A helical minibinder against a Cytophagales response regulatory domain

The starting design is a 71-residue minibinder that rests two helices against its target, a response regulatory domain-containing protein from Cytophagales.

Target sequence: MKILYIEDNNINRLVFETLLSPKAEVACAETGPIGLDLAMKECYEIVVIDLNLNDPEMDGFDVIRTLKDDKYDLRCSSKLYALTSYVGTEWEEKCLEAGFDGFFNKPLDPNKILENHQLND

Starting design: GFEELFKGRSYEGLFALANNALENLIGLRRRRAKSTSKKERARLKEKERYYAQLYVETARRGQEEQRRAAQ

Here is the predicted structure of the unmutated complex.
Amino acid sequence: MKILYIEDNNINRLVFETLLSPKAEVACAETGPIGLDLAMKECYEIVVIDLNLNDPEMDGFDVIRTLKDDKYDLRCSSKLYALTSYVGTEWEEKCLEAGFDGFFNKPLDPNKILENHQLND
Amino acid sequence: GFEELFKGRSYEGLFALANNALENLIGLRRRRAKSTSKKERARLKEKERYYAQLYVETARRGQEEQRRAAQ
Repeated sequence: MKILYIEDNNINRLVFETLLSPKAEVACAETGPIGLDLAMKECYEIVVIDLNLNDPEMDGFDVIRTLKDDKYDLRCSSKLYALTSYVGTEWEEKCLEAGFDGFFNKPLDPNKILENHQLND
Repeated sequence: GFEELFKGRSYEGLFALANNALENLIGLRRRRAKSTSKKERARLKEKERYYAQLYVETARRGQEEQRRAAQ
């Protein structure tokens, strides 16, 4: 199983990779553009997108919009999850409207992503 | 789990514990980057996973306790 994690914070990338590397093949992307490039080149069964990438040109909603654009030919049918520190039902609604398959709040235990994926199979 | 480590801690104390776990993780990763021993590298990876898990669970618990305290 291949997982792509799009996250600008190097500590969050470190923790995610450390917890998941024994169980899944993990690729991390520091920016939205890097993440999009990776997603076009390989099949990732799961893509986790931090909504706050601290990039005024491309935040997590910009990433999901691009991935859902018909011009993007993804290598496989990926599950797209939002990861956020934002609170409130407004954010959950925005994620569903943007086309995410689900969302998680920070701090995320990445092992719960694998558990949730298995339950949905 | 980590419940015994969390016992009696305020959310400020839980966040301090989470930061300490993160410092340990970073230190272990740096030590592993300098190690050429396969046995030592494997042991460091296991310790890294322990502190990474502690970090996540402690930070989550601190966030829950902080939210409860704000109600």

The binder's first helix sets L22 and I26 against target I11, and L25 and R29 against target L14, with R29 also hydrogen bonding to T18. On the second helix, R49, A52 and Y55 cover target V15, T18, L19 and P22. Further along, V56, E57, A59 and Q63 face the target's K106 to D109 loop.

Nothing here is measured in a lab: all structures and effects come from computational prediction. Each step mutates the incumbent, the best design so far, and is compared with it.

Q53M is worth a look, because it is predicted to leave binding about where it is. Binder Q53 only grazes target L19 and N111, whereas methionine packs against L19, and binder R49 gains a hydrogen bond to the L19 backbone. These contacts bring no evident benefit, so Q53 stays.

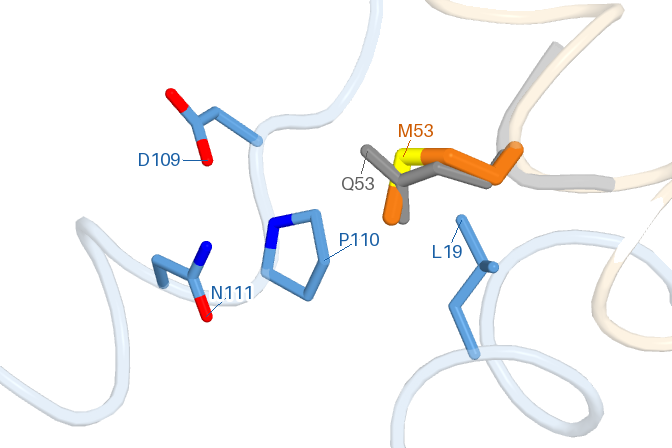
Q53M near target L19, D109, P110 and N111, with the old side chain gray, the new one orange and target residues blue. Here and below, any dashes link polar atoms that lie close in one sampled model; some don't hold up in repeat predictions, and the text doesn't count them.

Judged against the incumbent, R49I confers improved predicted binding. The arginine on the second helix lies against target T18 and P22, while isoleucine keeps just P22. A compact hydrophobic group may suit the proline ring better than a long, flexible, charged one. R49I is carried forward.

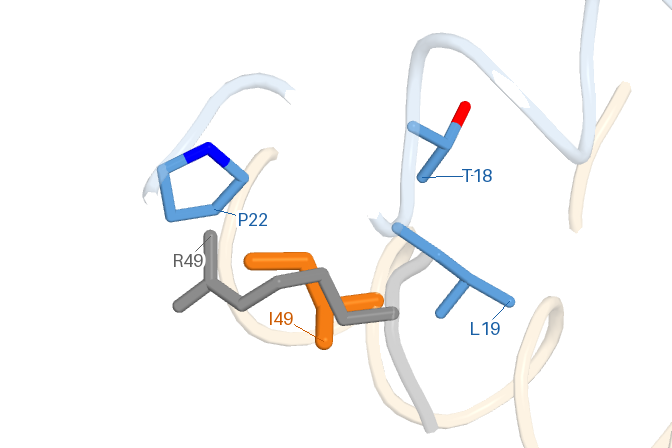
R49I with target T18, L19 and P22.

Note on L25V+Q63K: predicted binding drops sharply. Valine still meets target L14, as leucine does, but lysine gives up glutamine's faint contact with target K106 and P107. The shorter valine may fill its space less well, or the new charge may be unwelcome near K106. The step cannot separate these, and both mutations are dropped.

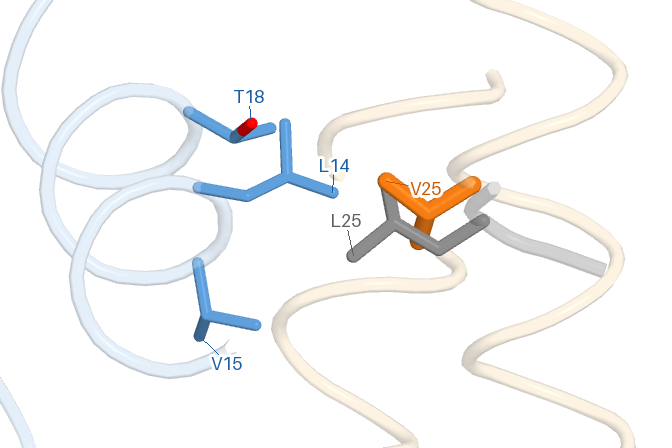
L25V with target L14, V15 and T18.

The I49V+A52K variant shows greatly reduced predicted binding, and the model cannot place it on the target with confidence. In the incumbent, I49 rests on target P22 and A52 nestles against T18 and L19. Lysine probably overfills the alanine's space, though trimming I49 may contribute. Neither is kept.

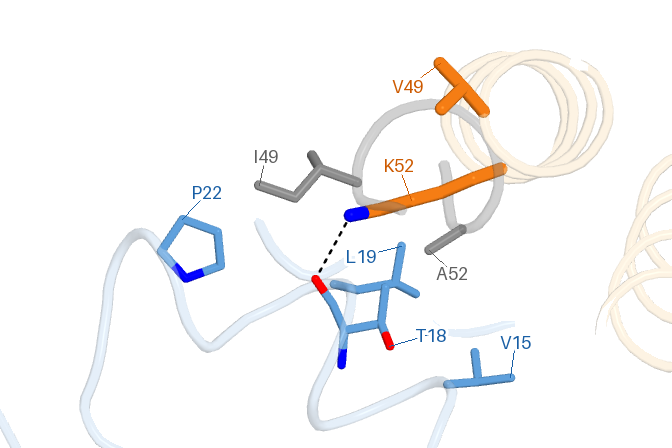
A52K and I49V with target V15, T18, L19 and P22.

Q63H is worth a look, because it hardly moves predicted binding. Histidine packs against target P107, which glutamine only brushes, and binder R60 picks up contact with target D109. Closer packing at this end of the second helix seems to add little, and Q63 remains.

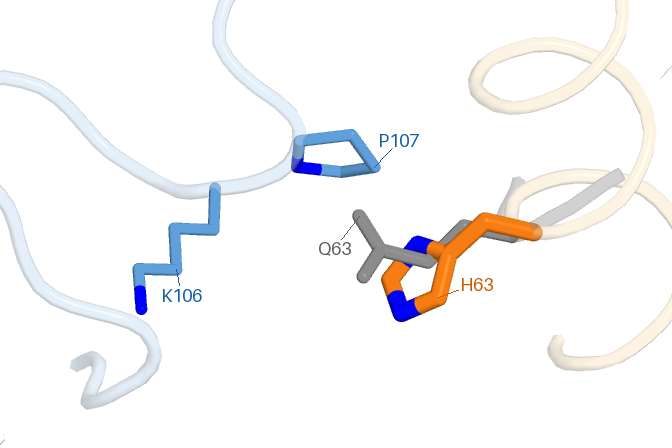
Q63H with target K106 and P107.

Against the incumbent, R29K+Y55W confers diminished predicted binding. Binder R29 here forms a salt bridge with target E17, which lysine loses while retaining the L14 packing and T18 hydrogen bond. Tryptophan adds target I11 to tyrosine's V15 contact, and binder Q53 settles against L19. The lost bridge is a plausible cause, though this pair alone cannot establish it. Both are discarded.

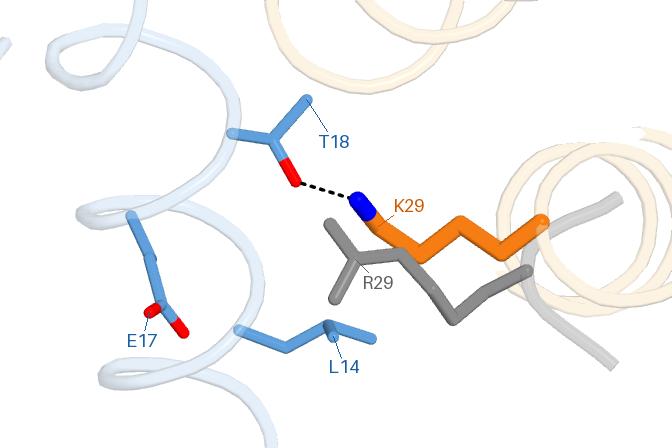
R29K with target L14, E17 and T18.

Note on R29K alone: predicted binding goes down. The bridge to target E17 again disappears while the L14 and T18 contacts survive, and a new contact between binder Y55 and target I11 does not compensate. Arginine's longer, forked side chain probably reaches E17 and T18 together in a way lysine cannot. R29K could thus account for the previous loss, leaving the effect of Y55W uncertain. R29 stays.

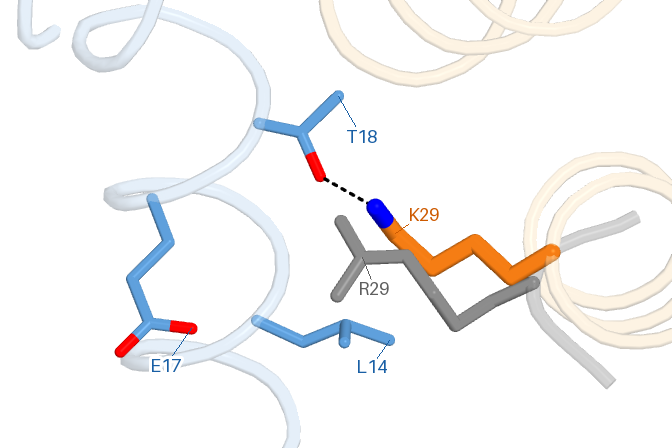
The single mutation R29K with target L14, E17 and T18.

The A52E+Q63N variant shows much weaker predicted binding, with no reliable placement on the target. Glutamate puts bulk and charge where alanine fits against target T18 and L19, while asparagine shortens a side chain that only skims the target loop. Position 52 is the likelier cause, since the lysine variant also lacks a dependable pose, but neither substitution is tested alone. The incumbent stands.

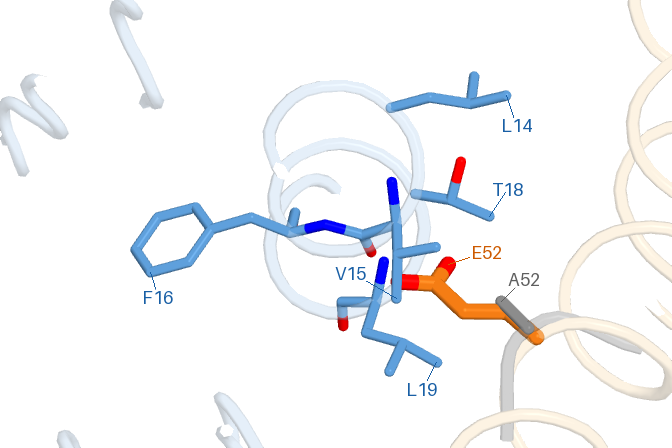
A52E, with the variant overlaid on the earlier design's pose, near target L14, V15, F16, T18 and L19.

E48Q is worth a look, because it impairs predicted binding. Both side chains merely graze target T18, yet binder R29 loses its E17 salt bridge and its T18 hydrogen bond, while binder K45 gains a hydrogen bond to target S21. The charge on E48 may help hold R29 in position, an indirect role at the interface. E48 is retained.

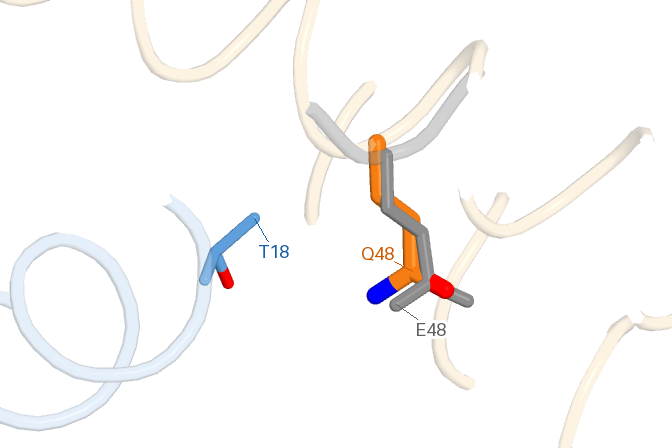
E48Q with target T18.

Compared with the incumbent, I26V confers essentially no change in predicted binding. By this stage, I26 on the first helix has only marginal contact with target I11 and L14, and valine has the same. The extra carbon appears to matter little, and the mutation is not adopted.

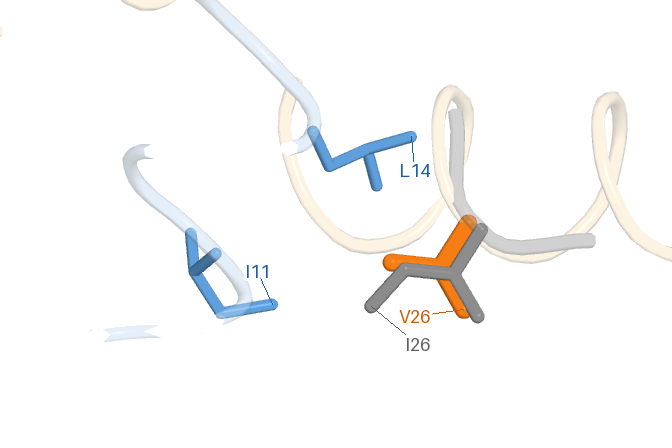
I26V with target I11 and L14.

Note on N24K+R60I: predicted binding goes up. Position 24 has no lasting target contact with either residue. At position 60, arginine lies on target P107, while isoleucine covers both P107 and L108. Binder Q53 and V56 also pack against target L19, and Q53 hydrogen bonds to D109. Better hydrophobic packing on the loop is the likely reason, although R60I is not isolated. Both mutations enter the incumbent.

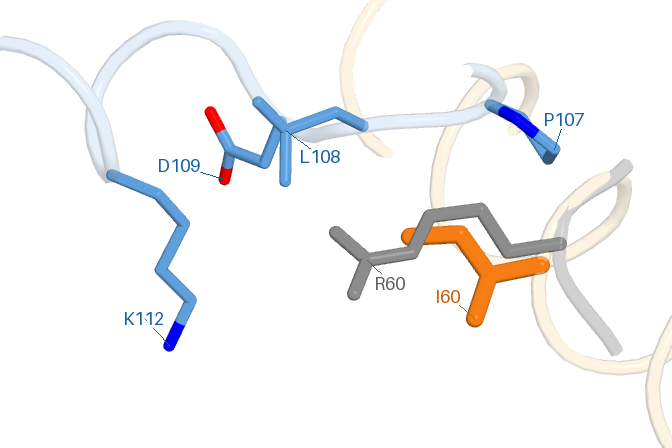
R60I with target P107, L108, D109 and K112.

The A59E variant shows about the same predicted binding. Glutamate packs against target P107 just as alanine does. This second-helix position seems to have room for a longer side chain, perhaps because the charge can point toward solvent. A59 stays.

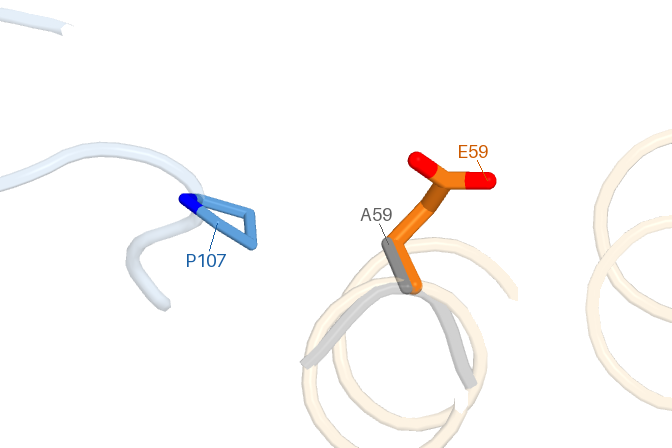
A59E with target P107.

L25F+Y55M is worth a look, because it weakens predicted binding. Phenylalanine extends the L14 contact to target V15 and T18, and methionine keeps tyrosine's V15 contact. Binder K45 gains a hydrogen bond to target S21, but A52 comes away from T18. The larger ring may wedge the helices off the target, or the tyrosine ring may be missed. Neither mutation is carried forward.

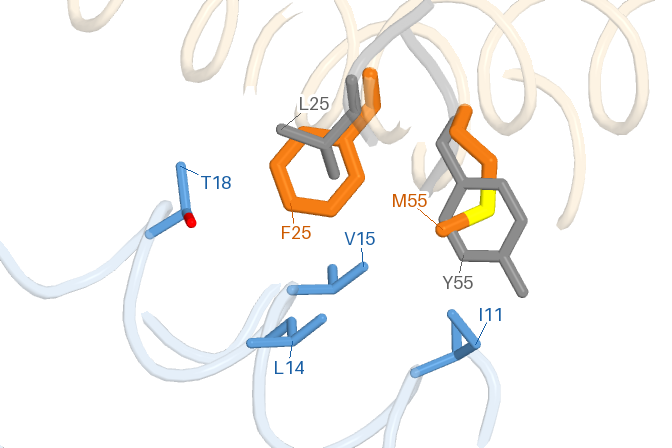
L25F and Y55M with target I11, L14, V15 and T18.

Judged against the incumbent, A59S confers no appreciable change in predicted binding. Serine preserves alanine's contact with target P107. Together with the glutamate result, this suggests a position tolerant of both size and polarity. Alanine is kept.

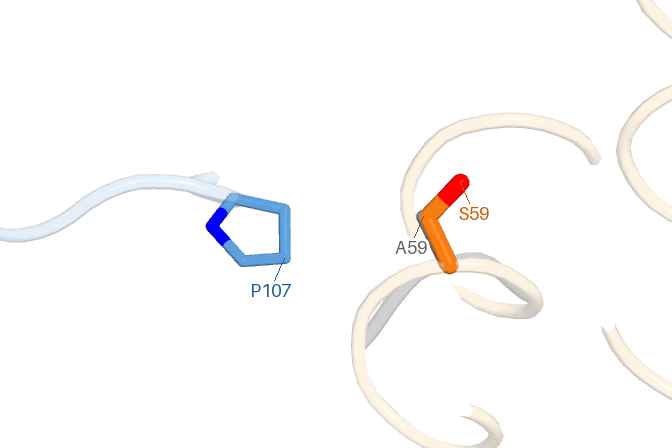
A59S with target P107.

Note on N19D: predicted binding stays put. This position on the binder's first helix makes no persistent target contact as asparagine or aspartate, so the added charge presumably has little to act on. The incumbent is unchanged.

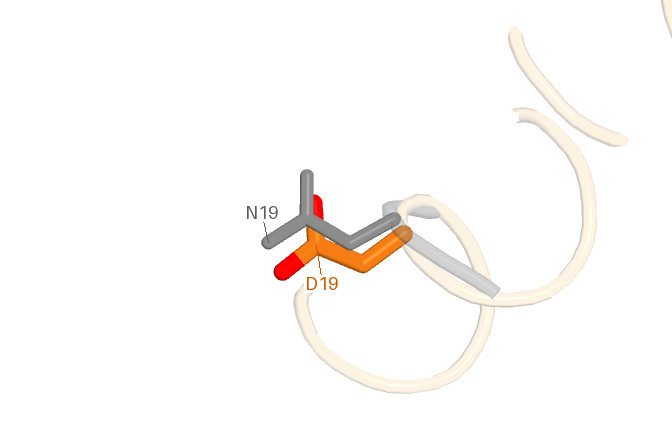
N19D, with no target residue near enough to draw.

The K45A variant shows roughly unchanged predicted binding. Alanine removes the lysine's glancing contact with target S21, which appears dispensable at this edge of the interface. The mutation is not taken up.

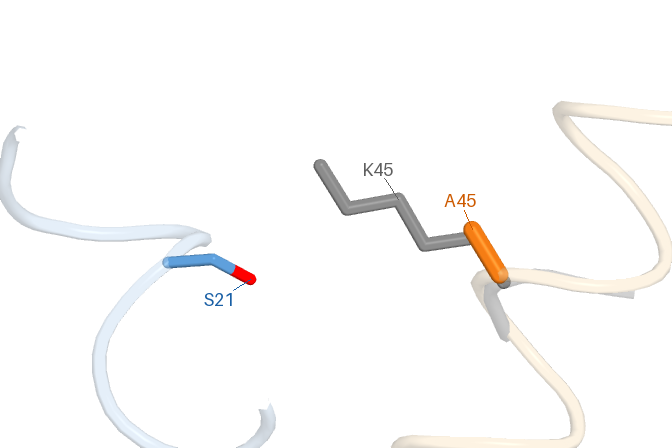
K45A with target S21.

The best design overall is the starting sequence with N24K+R49I+R60I. It is predicted to bind far better than the start, and its interface is modelled with confidence.

Final design: GFEELFKGRSYEGLFALANNALEKLIGLRRRRAKSTSKKERARLKEKEIYYAQLYVETAIRGQEEQRRAAQ

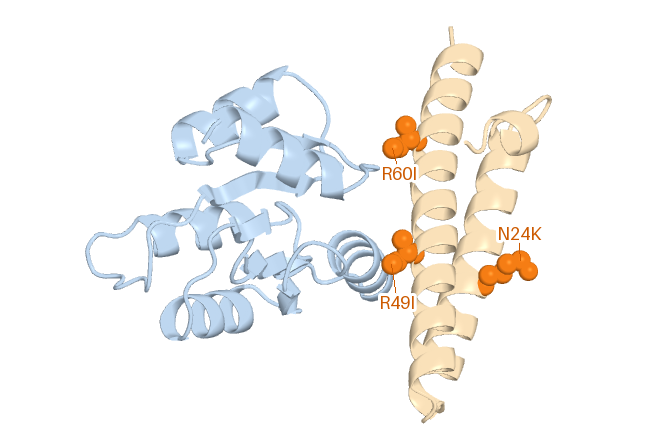
The final complex, with the target pale blue, the binder pale orange and side chains that differ from the start as orange spheres.

For this target, the predictions favor hydrophobic cover along I11, L14, V15, L19 and P22, continuing onto the loop at P107 and L108. Binder L22, L25, Y55 and V56 supply much of it. Isoleucine is preferred to arginine at position 49, and probably at 60. Position 52 appears to need a small side chain against target T18 and L19. The polar anchor is binder R29, reaching target E17 and T18 with apparent support from binder E48, while Q53 adds a hydrogen bond to target D109.

The predictions argue against lysine at binder position 29 and glutamine at 48. On the evidence of paired mutations, they also discourage long charged residues at 52 and call for caution in replacing L25 or Y55. Binder positions 19, 26, 45 and 59 tolerate the substitutions tried, and extra contacts alone do not reliably improve predicted binding.